Editing a minibinder against a Streptomyces DUF6086 family protein

Target, a DUF6086 family protein from Streptomyces: MSYIFEVEGDWVWTPANRPGRLYVGMADAAAAVLGLPTGLETDSGDTYEIDVPAFGAFVGGMLTLRASSGHLYLNMMLDGILPLSVAILYRAGGSLSPATPDERDLLVRIRAMDLPMTGA

Starting minibinder: MTLKEAVEKAEEAVEKLEEMGYDPETNLEFHFAAGTAKFLADMAKALDAEDEVDEELKEKLIEFVEEMYELVEELEEARKQ

The predicted pose of the binder on its target:
Amino acid sequence: MSYIFEVEGDWVWTPANRPGRLYVGMADAAAAVLGLPTGLETDSGDTYEIDVPAFGAFVGGMLTLRASSGHLYLNMMLDGILPLSVAILYRAGGSLSPATPDERDLLVRIRAMDLPMTGA
Amino acid sequence: MTLKEAVEKAEEAVEKLEEMGYDPETNLEFHFAAGTAKFLADMAKALDAEDEVDEELKEKLIEFVEEMYELVEELEEARKQ
């Protein structure tokens, strides 16, 4: 059994149950800090429709926060979730528009990781 | 569970992910899992060292540590198959 993250029936990311559940929990925690919705909606609990504008605003908010925050543990949390979130956003057809040089440099570093979402 | 127990479980989760070859340089799912486990371990240690801790934050952290620990146990069991 797995989670499905999709846009209008197109599967973007299909993790196993535990990684999927952990991602949604951590995303909800980050969203609470930002005061934003995640943009991930579900009726069934294991299939999530990605609202691309809302999810983009959420990921962008995390990027902005990480680029400007001096909070050690917030930054550690964001460092774990942000690269995967960016990959999901871009695969869903969204993009980020960094507002500052620090945000742009951070996004460049994240994209330079150049890792696949899943597998070896 | 207590914060001290949460530290132990989170640190164990980190060690087990490393032992199972969850290399954060392999893919973004591994990067997320390993990074989150280290965050939870370091956060739990920091909170355990404080005299007074927000109970809501403590409860949320413990909840995430339990979820992470269960994830690691399931991965461990799957590898034995």

All structures and binding outcomes here are computational estimates, and none has been measured.

Step 1. Once Ala46Thr and Glu67Asn are introduced, the binder is predicted to bind more weakly than the starting design, which remains the baseline. In binder helix 2, Ala46 rests against target Tyr73, whereas threonine hydrogen-bonds to it. In helix 3, Asn67 exchanges salt bridges with target Arg18 and Arg21 for a hydrogen bond to Arg18 and contact with Leu22. Either edit could account for the decline.

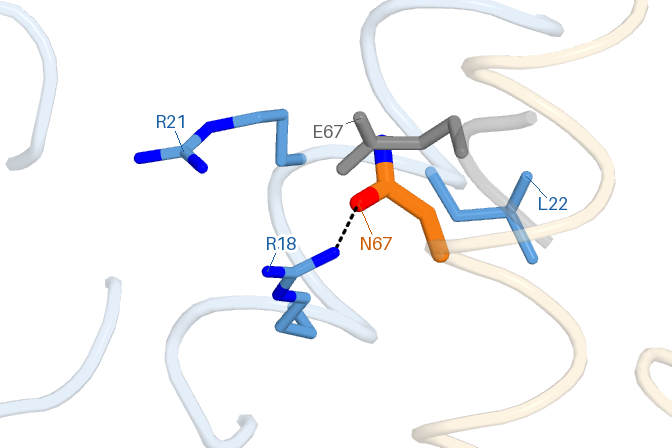
Glu67Asn near target Arg18, Arg21 and Leu22, with the old side chain gray, the new one orange and target residues blue. These views use one predicted model apiece and draw its polar contacts as dashes; a bond that most other predictions lack is treated as absent in the text.

Step 2. The variant with His31Gln and Met43Phe shows a loss in computed affinity and is set aside. Both sites lie in binder helix 2. His31 touches target Pro83 and Met113; glutamine keeps Pro83, leaves Met113 and hydrogen-bonds to the Asp79 backbone. Phe43 meets target Tyr73 as methionine does. Nearby, binder Asn27 loses target Thr118 and Gly119, so a disturbed loop may contribute.

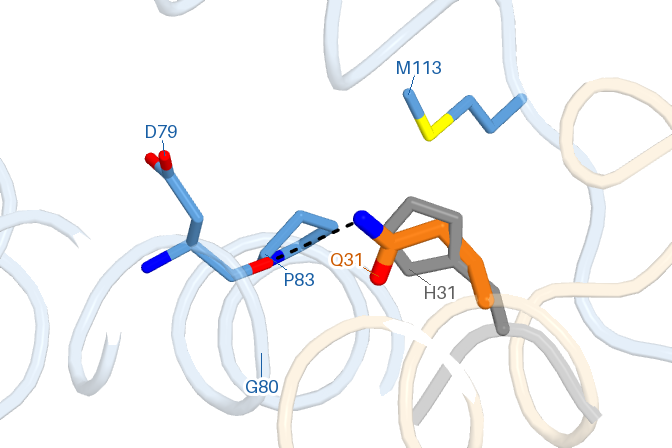
His31Gln with target Asp79, Gly80, Pro83 and Met113.

Step 3. The binder with Thr26Met and Phe64Asn is a weaker predicted hit than the baseline, which stands. Loop position 26 only grazes the target either way. In helix 3, Phe64 covers target Gly25, Met26 and Ala29, while asparagine no longer reaches Ala29. A small polar amide probably suits this nonpolar patch less well than a ring.

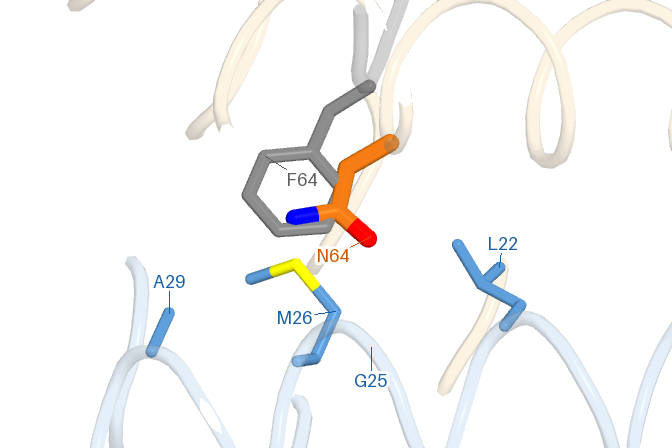
Phe64Asn with target Leu22, Gly25, Met26 and Ala29.

Step 4. Phe32Leu with Glu67Asp is predicted to be strongly unfavorable for binding, and neither is kept. Phe32, in binder helix 2, sits among target Leu22, Tyr23, Met26, Ile81 and Leu84. Leucine picks up target Pro19 but gives up Met26 and Ile81. Since Asp67 preserves the salt bridges to the target arginines, an underfilled hydrophobic pocket seems the likelier cause.

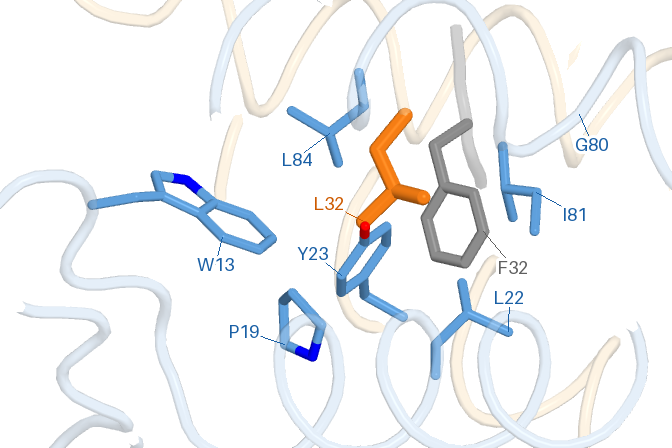
Phe32Leu among target residues including Pro19, Leu22, Tyr23, Ile81 and Leu84.

Step 5. Once Leu28Asn and Glu29Asp are introduced, modelled binding becomes far weaker, and the baseline holds. At the start of binder helix 2, Leu28 nestles against target Pro83, Leu84, Leu115 and Met117, and Glu29 hydrogen-bonds to target Trp13. The variant cannot be placed reliably, so its contacts are unknown. Asparagine may be too polar for that pocket, and aspartate too short to reach the tryptophan.

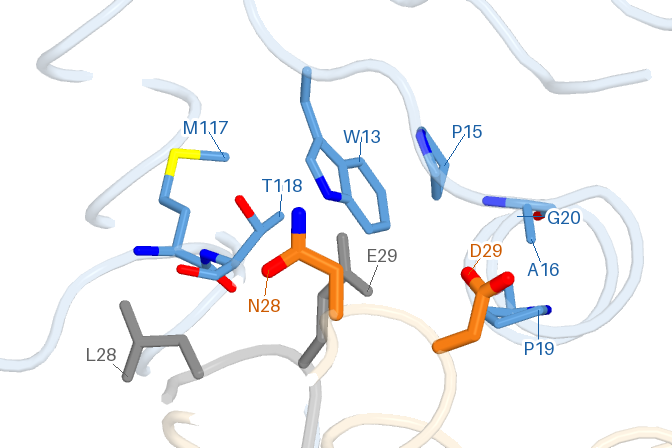
Leu28Asn and Glu29Asp laid onto the earlier design's pose, near target Trp13, Met117 and Thr118.

Step 6. The variant with Glu25Asn and Asn27Asp loses predicted affinity and is dropped. Binder loop position 25 only brushes target Leu115, before and after. Asn27 lies along target Pro116, Thr118 and Gly119 and hydrogen-bonds to the Gly119 backbone; aspartate retains only Pro116. Unlike the amide, a carboxylate cannot donate a hydrogen bond, which may explain the difference.

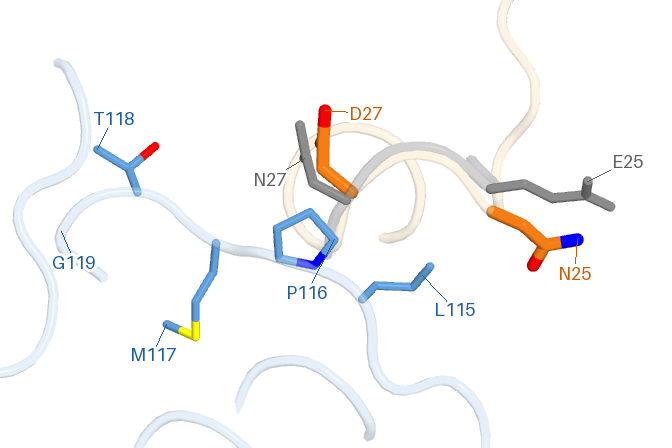
Asn27Asp and Glu25Asn beside target residues Leu115 through Gly119.

Step 7. The binder with Thr26Lys and Leu71Trp is a stronger predicted hit, and both edits enter the baseline. Where Thr26 skims the target's terminal loop, Lys26 settles against target Ala120. In helix 3, Trp71 keeps leucine's contacts with target Arg18 and Pro19 and extends to Leu22. The broad indole ring plausibly buries more nonpolar surface, though its share cannot be separated from the lysine's.

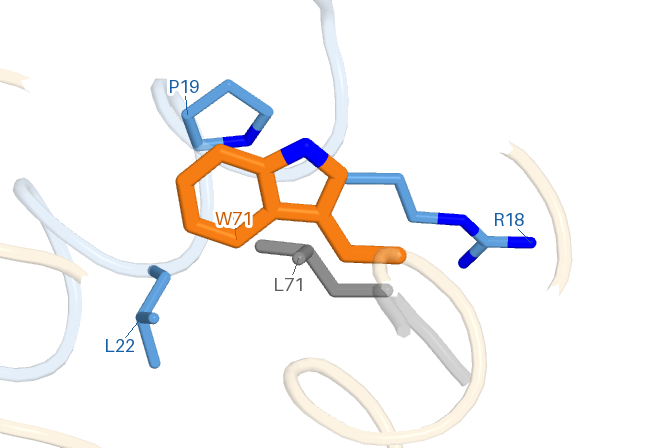
Leu71Trp with target Arg18, Pro19 and Leu22.

Step 8. Gly35Arg with Phe39His is computed to be highly unfavorable for binding, so the baseline is unchanged. In binder helix 2, Phe39 spans target Met26, Tyr73, Met76 and Met77, but histidine holds only Met76. Its smaller, more polar ring probably matches this methionine-rich surface poorly. One turn away, Arg35 adds bulk and charge while scarcely meeting target Asp79 and Gly80.

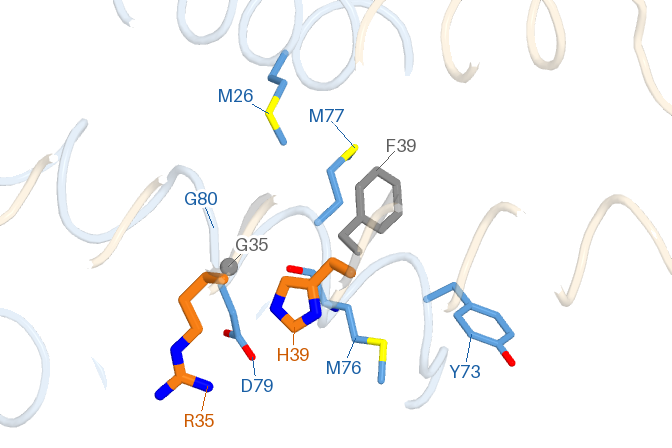
Phe39His and Gly35Arg with target Met26, Tyr73, Met76, Met77, Asp79 and Gly80.

Step 9. Once His31Tyr and Phe39Leu are introduced, the binder is expected to bind far more weakly, and both are discarded. In the baseline, His31 meets target Pro83 and Met113, and Phe39 covers the methionine-rich patch. No dependable pose emerges for the variant. Crowding at position 31 and reduced coverage at 39 are both possible, but no contacts are available to confirm either.

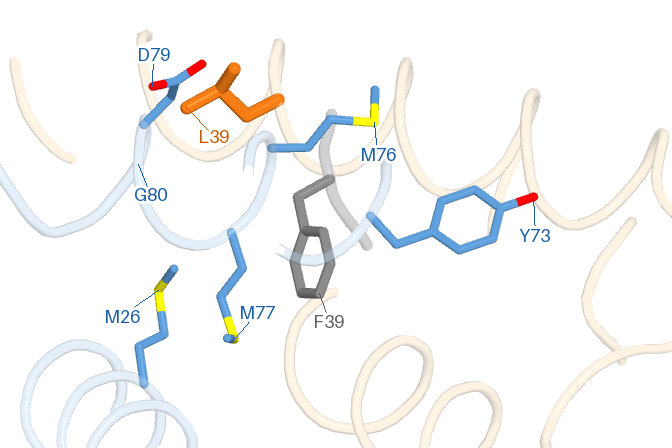
Phe39Leu near target Met26, Tyr73, Met76 and Met77.

Step 10. The variant with Lys26Leu and Asn27Tyr shows a large loss in modelled affinity and is not carried forward. Leu26 gives up target Ala120 and finds no stable partner. Tyr27 keeps target Pro116 but loses Met117, Thr118 and the hydrogen bond to Gly119. As with aspartate earlier, this suggests that a compact amide fits the target's loop particularly well.

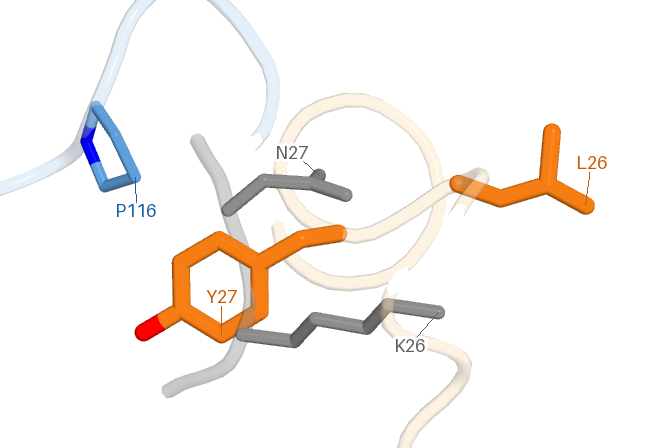
Asn27Tyr and Lys26Leu near target Pro116, with the old binder laid onto the new pose.

Step 11. The binder with Leu28Ile and Trp71Leu is a weaker predicted hit than the baseline, which stays. Ile28 reproduces leucine's contacts, including the backbone hydrogen bond to target Pro116. Returning position 71 to leucine removes its contact with target Leu22. Binder Lys26 and Asn27 also lose packing on the target's terminal loop, so the cost could arise in either region.

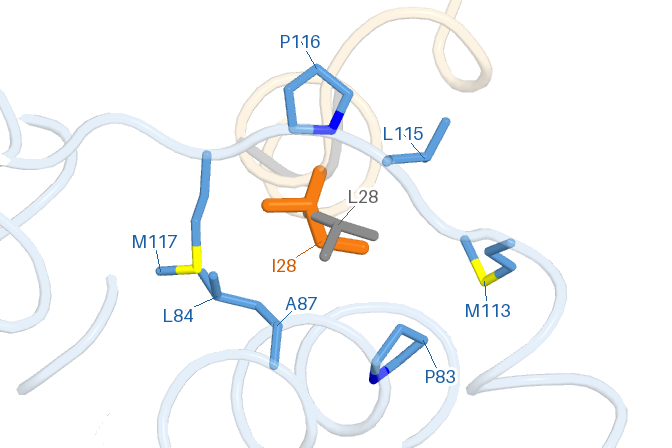
Leu28Ile among target residues including Pro83, Leu84, Leu115, Pro116 and Met117.

Step 12. Phe32Leu with Glu67Arg is predicted to be very unfavorable for binding, and neither is retained. The variant has no trustworthy placement, leaving only the old contacts to reason from. Leucine again shrinks the side chain between target Met26 and Ile81, while Arg67 puts a positive charge where glutamate pairs with target Arg18 and Arg21, which may cause repulsion.

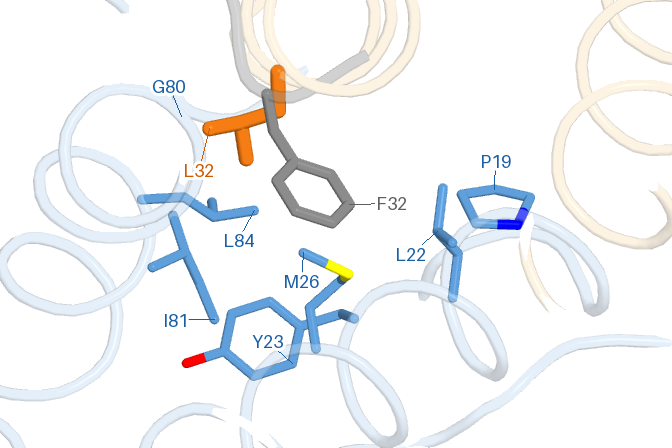
Phe32Leu laid onto the earlier design's pose, near target Leu22, Tyr23, Met26, Ile81 and Leu84.

Step 13. Once Phe64Leu and Trp71Leu are introduced, computed binding weakens, and the baseline keeps both rings. Leu64 still touches target Gly25 and Met26 but loses the baseline's contacts with Leu22 and Ala29. Leu71 also falls short of target Leu22, and binder Glu67 loses its salt bridge to target Arg18. The smaller side chains appear to cover this target helix less completely.

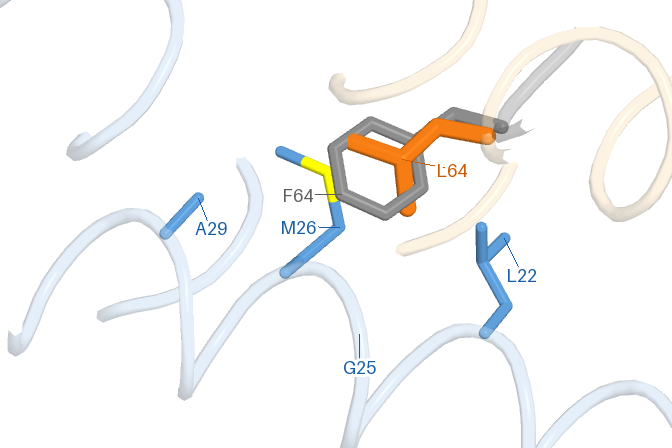
Phe64Leu with target Leu22, Gly25, Met26 and Ala29.

Step 14. The variant with Phe32Trp and Phe64Val shows a steep loss in predicted affinity and is set aside. Both original rings contact target Leu22 and Met26, but the variant's position is too uncertain to assign new contacts. Tryptophan may overfill the pocket around position 32, and valine may be too short at 64.

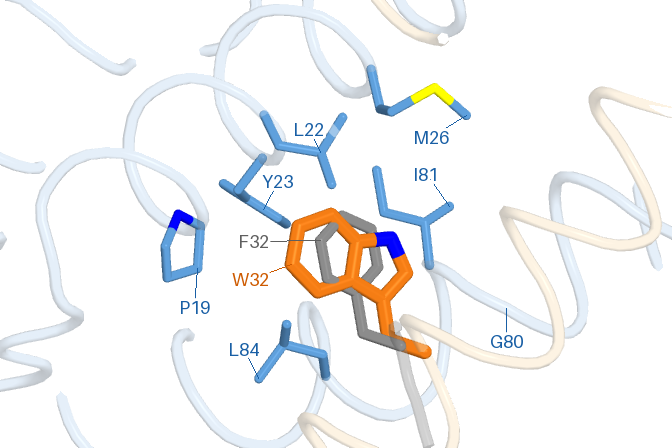
Phe32Trp near target Leu22, Tyr23, Met26, Ile81 and Leu84.

Step 15. The binder with Ala46Ser and Trp71Leu is a weaker modelled hit, leaving the baseline as it is. Ser46 keeps alanine's contact with target Tyr73 and adds a hydrogen bond to it. Leu71 again loses target Leu22, and binder Lys26 leaves target Ala120. Every return to Leu71 has fared worse, which points toward tryptophan, although each comes with another edit.

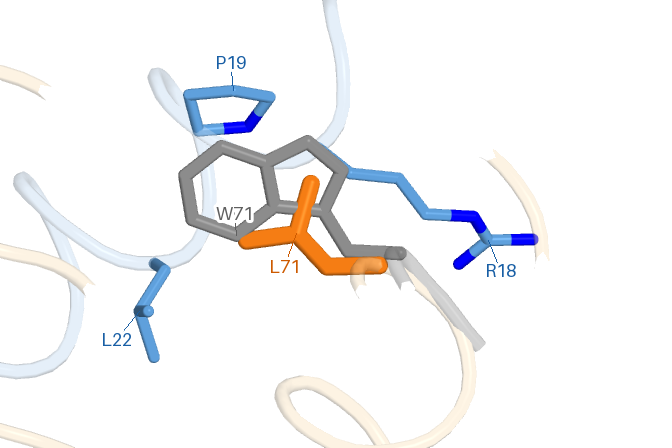
Trp71Leu with target Arg18, Pro19 and Leu22.

Step 16. Gly35Ala with Glu67Leu is predicted to be favorable for binding, and both join the baseline. Leu67 forfeits the salt bridges to target Arg18 and Arg21 but still lies against Arg21 and Leu22, where it may suit the arginine's aliphatic stem and the neighboring leucine. Those salt bridges therefore seem dispensable. Ala35 hardly reaches target Asp79 and Gly80, but could help by stabilizing helix 2 relative to glycine. Neither edit is tested alone.

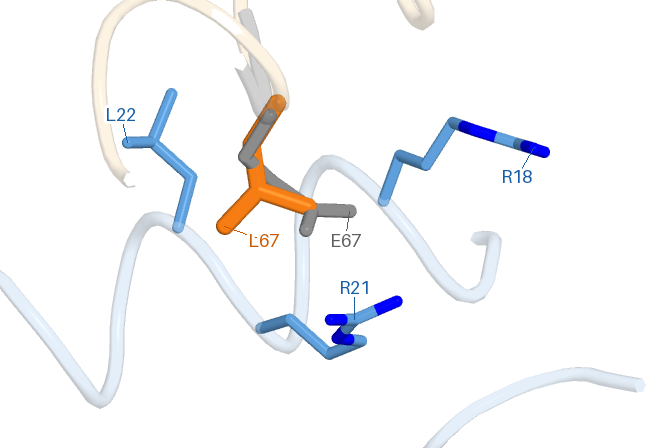
Glu67Leu with target Arg18, Arg21 and Leu22.

Step 17. Once Phe64Met and Met68Phe are introduced, predicted binding becomes far weaker, and both are dropped. In helix 3, Met64 preserves the contacts with target Leu22, Gly25 and Met26. Met68 rests on target Leu22, which Phe68 only grazes. Farther away, binder Asn27 and Glu29 lose hydrogen bonds to the backbone of target Gly119 and Met117, respectively. The local changes hardly explain so large a drop, and the binder may sit differently overall.

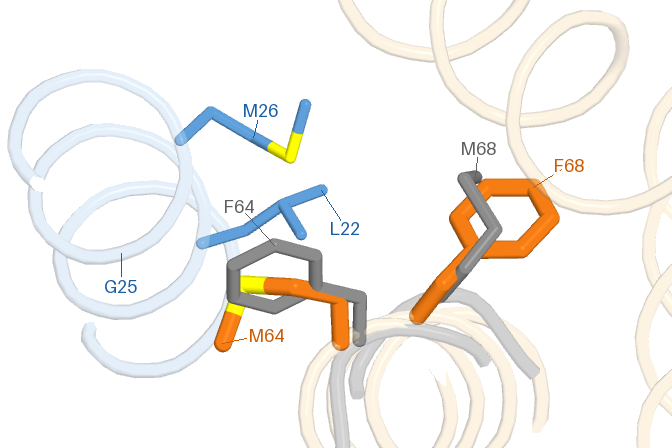
Phe64Met and Met68Phe with target Leu22, Gly25 and Met26.

The best design is the baseline from step 16, carrying Thr26Lys, Gly35Ala, Glu67Leu and Leu71Trp. It is predicted to bind far better than the starting design, with a confidently modelled interface.

Final sequence: MTLKEAVEKAEEAVEKLEEMGYDPEKNLEFHFAAATAKFLADMAKALDAEDEVDEELKEKLIEFVELMYEWVEELEEARKQ

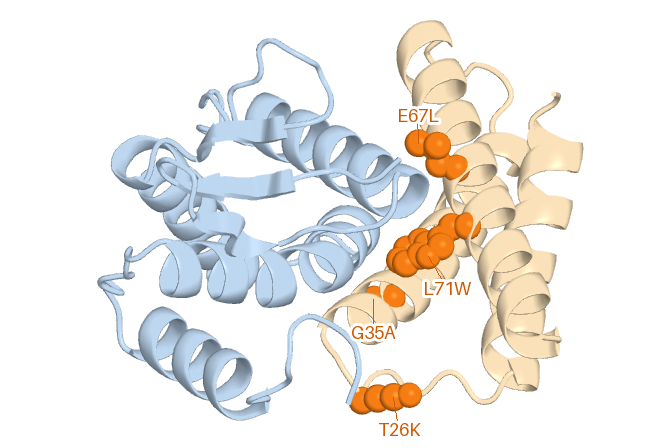
The whole final complex, with the target pale blue, the binder pale orange and side chains that differ from the start as orange spheres.

The predictions favor a hydrophobic core on binder helix 2, though paired edits make each single-position preference an inference. Leu28 fits beside target Pro83, Leu115 and Met117, Phe32 fills the pocket lined by target Leu22, Tyr23, Met26, Ile81 and Leu84, and Phe39 covers target Tyr73 and the surrounding methionines. At the edge, they favor Asn27 for hydrogen bonding to the target backbone, Glu29 for reaching target Trp13 and Lys26 against target Ala120, with small alanines at binder positions 35 and 46.

On binder helix 3, the predictions favor nonpolar coverage of target Leu22 by Phe64, Leu67, Met68 and Trp71, while Glu70 and Glu74 supply salt bridges to target Arg18. They disfavor resizing the interface phenylalanines, placing polar groups in hydrophobic sites, replacing Asn27, and introducing arginine at binder position 35 or 67. Added hydrogen bonds to target Tyr73 or Asp79 bring no net predicted gain in the variants tried, so well-fitted nonpolar packing appears the better priority.